Q: What surface does this minibinder cover on its target, an HPt domain-containing protein from Prosthecomicrobium hirschii?

Target: MAGGSAFEDRMRQLRGRFVERSRTDAEEVRAIRCHLKAGEPVSPEVLTHLFKTVHALAGAAGLFGFETVSEAALQVERILRAGETSAAEIAPSLAELGARLDEVVEAR

Starting binder: SDPMEEFRRAISELLRKLRELYEKLERHGAPTEHVLRIADLVIRAFDLAMDAGDPEGATRMLRELMREAEEHEREVFGGQ

Computed backbone of the complex, before any changes:
Amino acid sequence: MAGGSAFEDRMRQLRGRFVERSRTDAEEVRAIRCHLKAGEPVSPEVLTHLFKTVHALAGAAGLFGFETVSEAALQVERILRAGETSAAEIAPSLAELGARLDEVVEAR
Amino acid sequence: SDPMEEFRRAISELLRKLRELYEKLERHGAPTEHVLRIADLVIRAFDLAMDAGDPEGATRMLRELMREAEEHEREVFGGQ
């Protein structure tokens, strides 16, 4: 029960924080996908928040072995940075990210 | 180059190094204080990843954390 126990406790806590963040992010992604499917515009404020979300996911997912989340987040980020926000450009990458986030929540 | 990919790689490399160093400290029965330093670096890496508003700046800070990990390893094991 040396310091290794304390280290594993902290890693478990951080992983739990990431899983809960992934649940919230999956909800955000789902909401945006619903807007795109309905043909509704997505506001610049919503897209700005999505940009911040995918930045955090791209970096943090790798800490816990969720590389496919990180890769999916990077793809969404590239599309947003390029200004490609039409449904045709972003919907497939959002679907992929949503699926990878759902896997994180299920793997808890 | 792609700043977000570099940022992601910096995170992955740091995590791999911290896990390796943790395992090495554990194998050598290192005092608890050294293991807790690794845990601190992990927490700091996580916080940087979650607040990555500037991926290039975050990458620089992550690479400083990597250097801290490498220095800690040398201090504990006398690396060259």
């Amino acid at each position: 029960m040396a310091g290794g126990s304390a280290f594993e406790d902290r890693m478990r806590q951080l992983r739990g924080r990431f899983v809960e963040r992934s649940r919230t992010d999956a909800e955000e992604v789902r909401a945006i996908r619903c807007h795109l499917k309905a043909g509704e515009p997505v506001s610049p404020e919503v897209l700005t928040h999505l940009f911040k979300t995918v930045h955090a996911l791209a970096g943090a997912a790798g800490l816990f072995g969720f590389e496919t989340v990180s890769e999916a987040a990077l793809q969404v980020e590239r599309i947003l940075r390029a200004g490609e926000t039409s449904a045709a450009e972003i919907a497939p990458s959002l679907a992929e990210l949503g699926a990878r986030l759902d896997e994180v929540v299920e793997a808890r | 180059s792609d700043p977000m990919e570099e940022f992601r790689r910096a995170i992955s490399e740091l995590l791999r190094k911290l896990r390796e160093l943790y395992e090495k400290l554990e194998r050598h029965g290192a005092p608890t204080e050294h293991v807790l330093r690794i845990a601190d670096l992990v927490i700091r890496a996580f916080d940087l990843a979650m607040d990555a508003g500037d991926p290039e700046g975050a990458t620089r800070m992550l690479r400083e954390l990597m250097r801290e990990a490498e220095e800690h390893e040398r201090e504990v094991f006398g690396g060259q």

A: A mostly nonpolar, helical face, including target F7, M11, L14, F18, G59 and L63, bordered by arginines. All structures and outcomes here are predicted, and none is measured. Each mutant is compared with the best design so far, the parent.

Q: What do the binder substitutions A39L, A52S and P55S do?

A: A39 touches target F7, P55 rests on target H55, and A52 grazes it. The predicted gain is large, making this the parent. The binder shifts, L39 adds target R10, and neither serine holds a contact. Leucine probably fills more space, though its effect is not isolated.

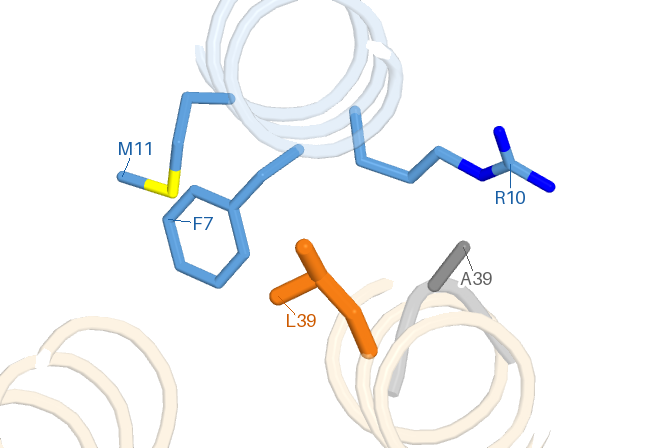
A39L beside target F7 and R10, with the old side chain gray, the new orange and the target blue. Throughout, dashed lines are the polar contacts of just the one model drawn; some don't hold up in repeat predictions, and the text doesn't count them.

Q: And M4L, L39V and D47L?

A: M4 meets target H55, L39 spans target F7 and R10, and D47 pairs with target R17. Computed binding goes down. L4 and V39 keep those partners, but L47 cannot form the salt bridge, a plausible cost.

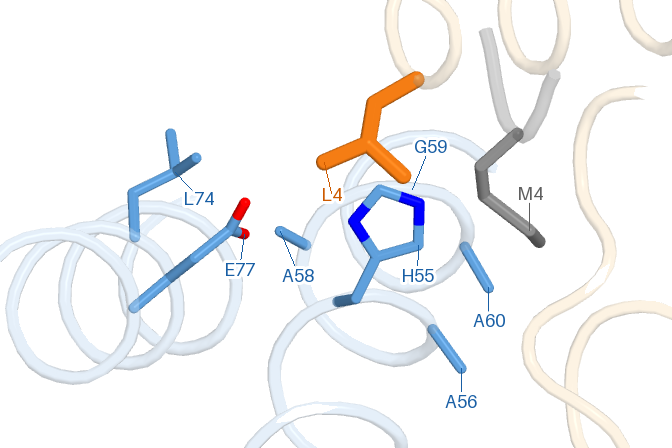
M4L near target H55 and G59.

Q: What about L39A with E70R?

A: L39 lies against target F7 and R10; E70 has no stable partner. The mutant scores far below the parent. Alanine keeps both neighbors in a shifted pose, suggesting that leucine's bulk matters.

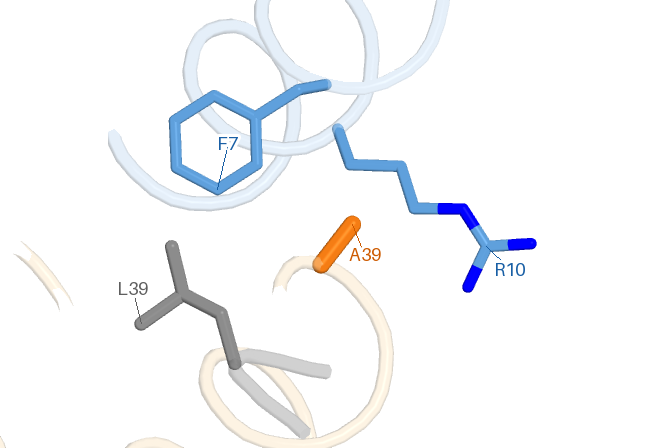
L39A beside target F7 and R10.

Q: How do R8Y, R19K and D40W fare?

A: R8 skims target G59 and L63, while R19 and D40 form salt bridges with target E8 and R10. The modelled interface deteriorates sharply. Y8 hydrogen-bonds to the backbone of target A56 and K19 keeps its bridge, but W40 trades charge pairing for packing, perhaps a poor exchange.

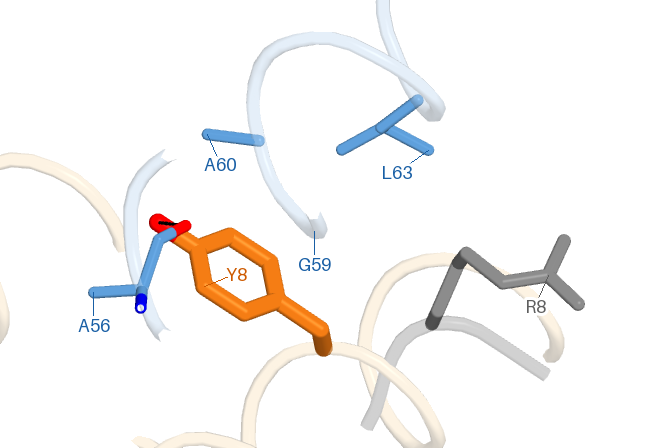
R8Y near target A56, G59 and A60.

Q: And L15I with F46W?

A: L15 touches target M11 and L14; F46 sits among target L14, R17, F18, A60 and F64. The pair is expected to reduce affinity. I15 swaps target L14 for L63, which W46 also reaches, so shape may matter more than added contact.

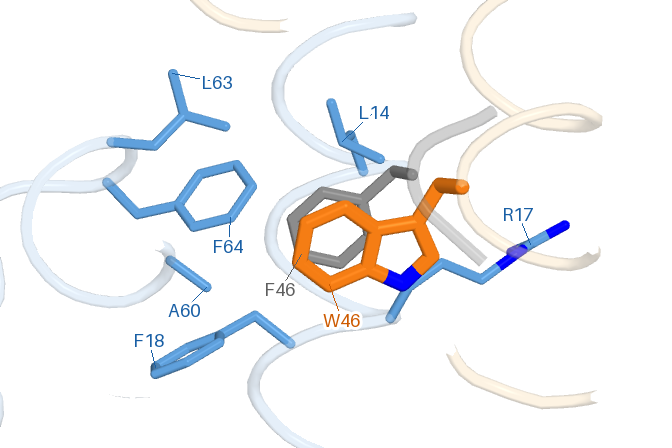
F46W among target L14, F18 and F64.

Q: What follows from L36A, I43L and D47E?

A: L36 covers target A6, F7 and R10, I43 lines target R10, Q13, L14 and R17, and D47 pairs with that R17. The predicted loss is large. E47 preserves the bridge, but A36 nearly disengages and L43 loses both arginines, so thinner packing is the likely cause.

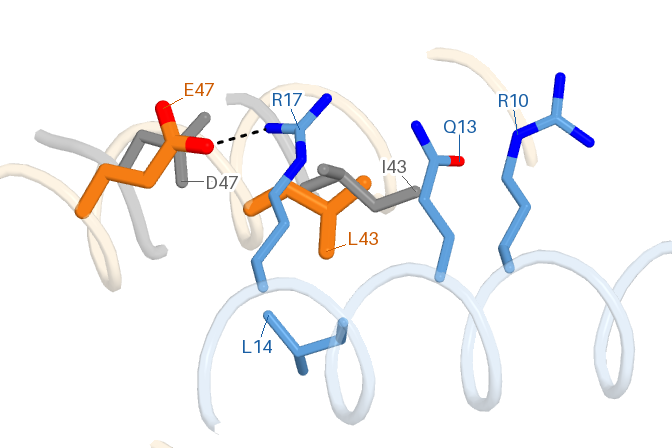
I43L and D47E near target Q13, L14 and R17.

Q: What of Y22I and M50I?

A: Y22 leans on target F7, and M50 reaches target R21, A56 and A60. This scores below the parent. I22 keeps its partner, but I50 loses both alanines, perhaps because branched isoleucine lacks methionine's reach.

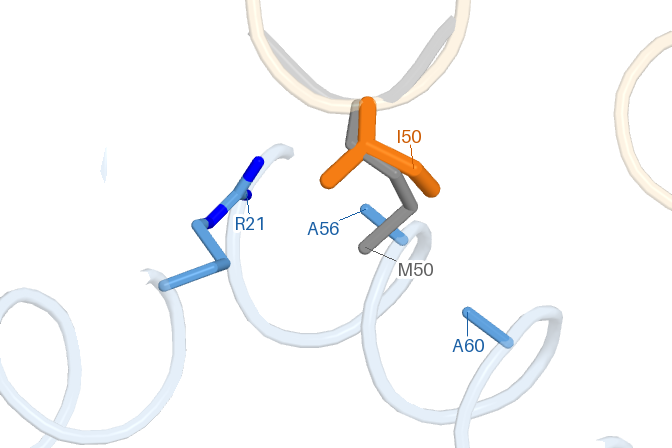
M50I near target R21, A56 and A60.

Q: And M4L, V35I and F46K?

A: M4 touches target H55, V35 target F7, and F46 the patch around target F18. Computed binding drops steeply. L4 and I35 stay engaged, but K46 retains only target A60. A positive charge probably suits this oily, arginine-edged patch poorly.

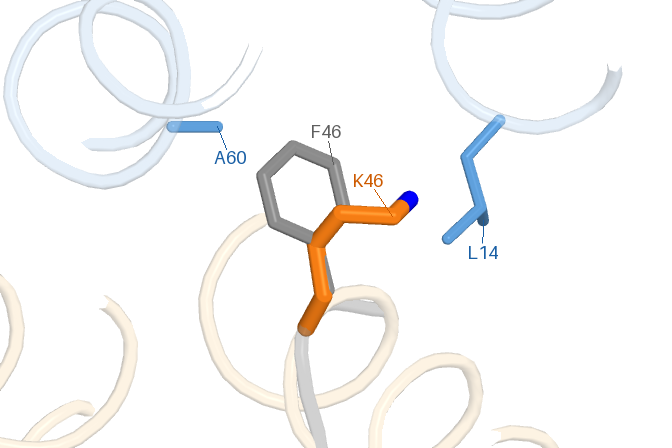
F46K near target L14 and A60.

Q: How about R19W, L39R and F46I?

A: R19 contacts target F7 and E8, L39 target F7 and R10, and F46 that same patch. The mutant scores far below the parent. It cannot be placed reliably, so contacts offer no explanation.

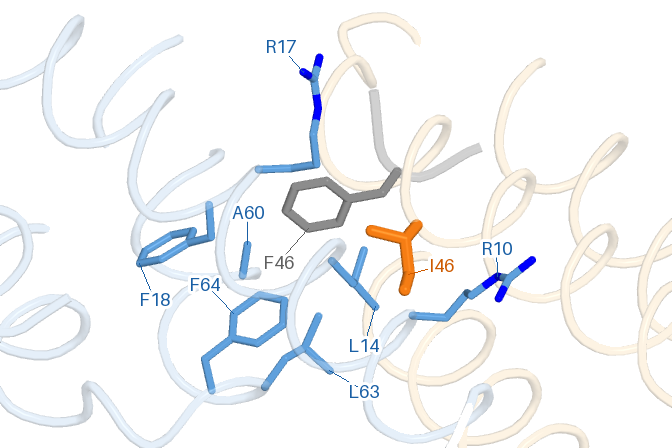
F46I laid onto the parent's pose, near target L14, F18 and F64.

Q: And D2Y with L36Y?

A: D2 has no lasting contact; L36 covers target A6, F7 and R10. There is a large predicted loss. Y2 stays free and Y36 keeps the same neighbors, leaving the cause unclear.

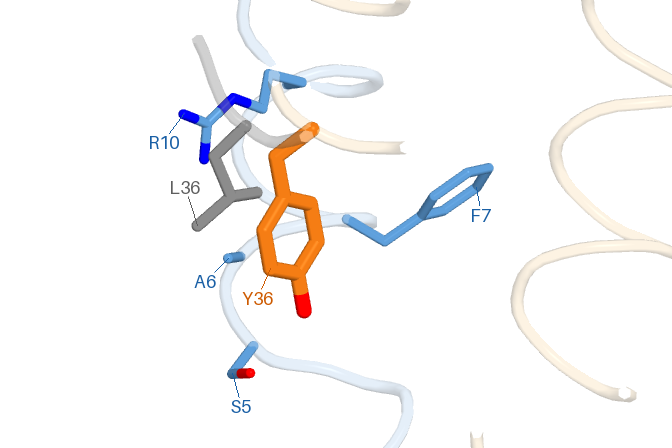
L36Y beside target A6, F7 and R10.

Q: What happens with L15H, L18V and D47L?

A: L15 meets target M11 and L14, L18 target F7, and D47 target R17. The modelled interface deteriorates badly. V18 keeps its partner, H15 exchanges target L14 for L63, and the salt bridge disappears. Both the lost charge pair and a polar ring among nonpolar residues could hurt.

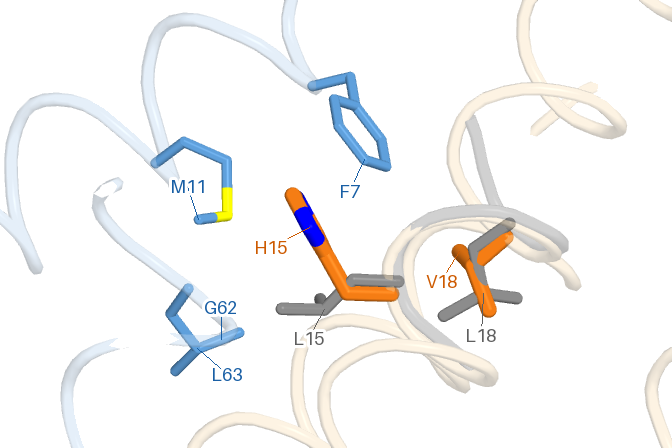
L15H and L18V near target F7, M11 and L63.

Q: And L18I with D51Q?

A: L18 touches target F7, and D51 forms a salt bridge with target R21. Computed binding goes up, and this becomes the parent. I18 keeps its partner, Q51 only brushes the arginine, and binder L39 gains target M11. Better packing may outweigh the lost bridge.

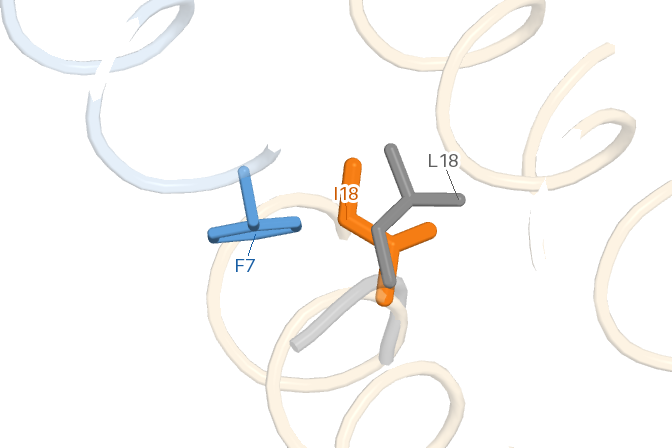
L18I beside target F7.

Q: What do E6V and A49V do?

A: Neither original residue holds a target contact in this parent. The pair is expected to reduce affinity. V49 just reaches target A56, while binder D2 loses a hydrogen bond to target H55, so the effect may be indirect.

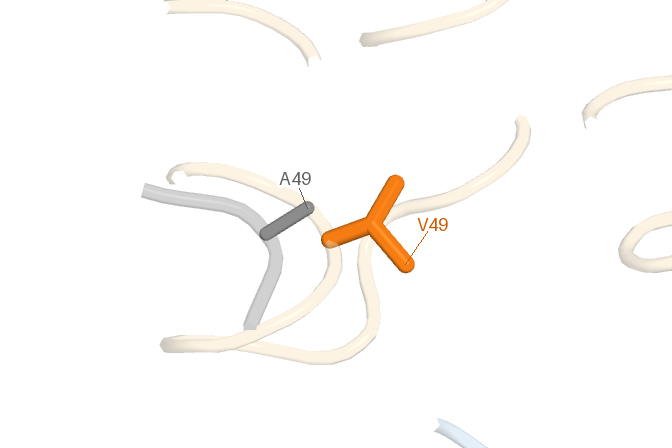
A49V, with no target residue close enough to draw.

Q: How about L15F, V42M and G53V?

A: L15 touches target M11 and L14; the other two lack steady partners. The modelled interface improves, giving a new parent. In a shifted pose, F15 adds target L63, M42 spans target F7, R10, M11 and L14, and V53 meets target K52. Together, the larger nonpolar side chains probably fill unused space.

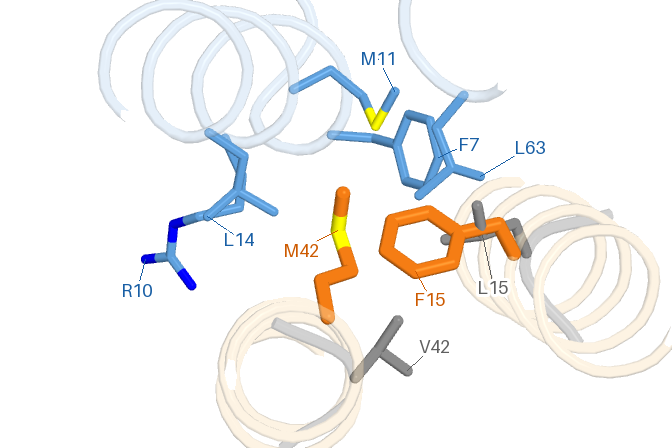
L15F and V42M near target F7, M11, L14 and L63.

Q: And E5R, L39F and F46I?

A: E5 grazes target L74 and R78, L39 covers target A6, F7 and R10, and F46 occupies its patch. Computed binding falls sharply. R5 holds no contact, F39 loses target F7, and I46 loses target R17 and F18, suggesting poorer fits along the binder's second helix.

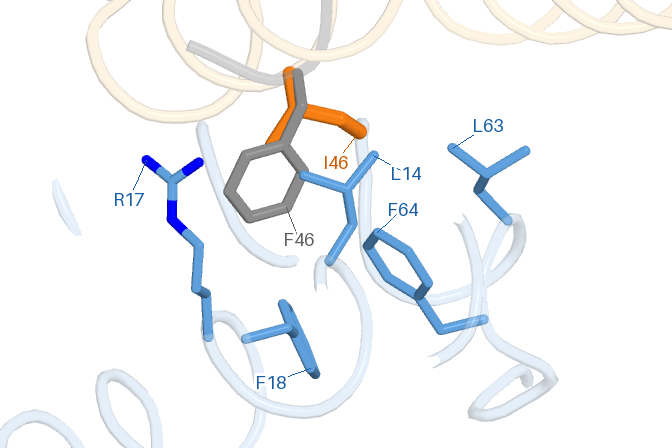
F46I among target L14, R17, F18 and F64.

Q: What about M4R and R8A?

A: M4 lies on target H55, A58 and L74. R8 now hydrogen-bonds to target A58 and S70 and pairs with target E67. A large predicted loss follows. R4 still packs, though without target H55, and alanine cannot replace the polar network, probably a major cost.

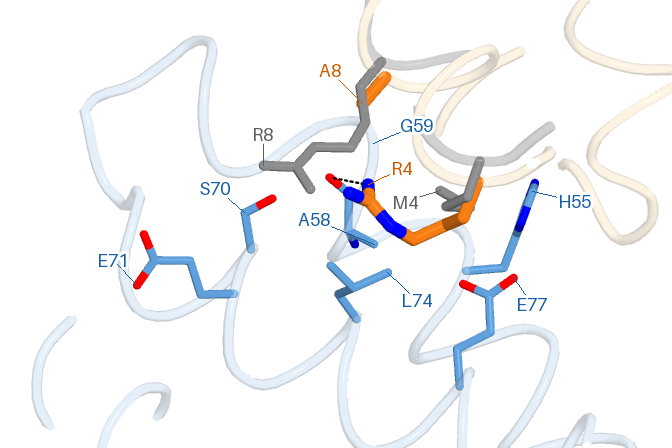
M4R and R8A near target H55, A58, S70 and L74.

Q: And F7N, I11V and I43K?

A: Binder F7 covers target H55 and G59, I11 target G59 and L63, and I43 target R10. The mutant scores below the parent. N7 and V11 withdraw from target G59, and K43 approaches target R17. Lost packing and charge repulsion may both contribute.

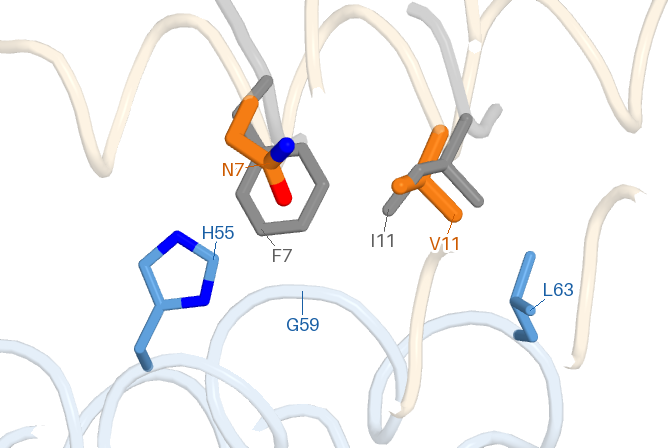
I11V and F7N near target H55, G59 and L63.

Q: How do Y22F and M42R fare?

A: Y22 covers target S5, A6 and F7, hydrogen-bonding to the alanine's backbone; M42 spans target F7, R10, M11 and L14. Computed binding goes far down. No dependable pose emerges, so blaming the missing hydroxyl or a buried charge is conjecture.

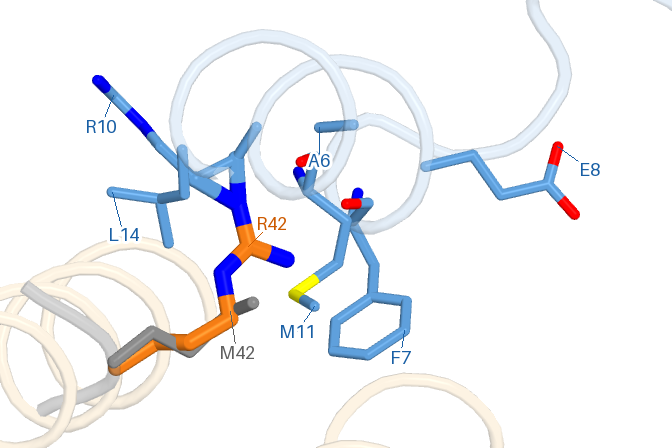
M42R near target F7, R10, M11 and L14.

Q: Which design comes out best?

A: The one carrying L15F, L18I, A39L, V42M, D51Q, A52S, G53V and P55S. It scores far above the start, with a confidently predicted interface.

Its sequence: SDPMEEFRRAISELFRKIRELYEKLERHGAPTEHVLRILDLMIRAFDLAMQSVDSEGATRMLRELMREAEEHEREVFGGQ

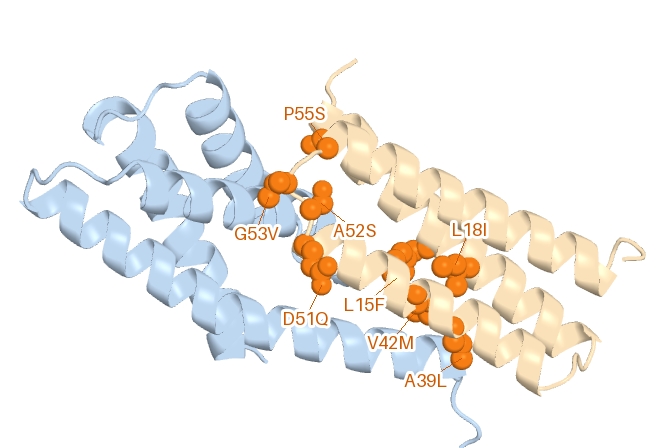
The final complex, with the target pale blue, the binder pale orange and substituted side chains as orange spheres.

Q: What does this target want from a binder?

A: The predictions favor fitted nonpolar side chains over target F7, M11, L14, F18 and L63: binder F15, I18, L39, M42 and F46. They also favor binder M4, F7 and I11 along the target helix bearing H55 and G59, and the long M50 reaching target A56. At the rim, they favor binder R8 and R19 opposite target E67 and E8, binder D47 opposite target R17, and binder Y22 bonded to the target backbone.

Because substitutions come in groups, each preference is an inference. The predictions argue against charges at binder positions 42, 43 and 46, against shrinking or enlarging L36 and L39, and against replacing F46, even with tryptophan.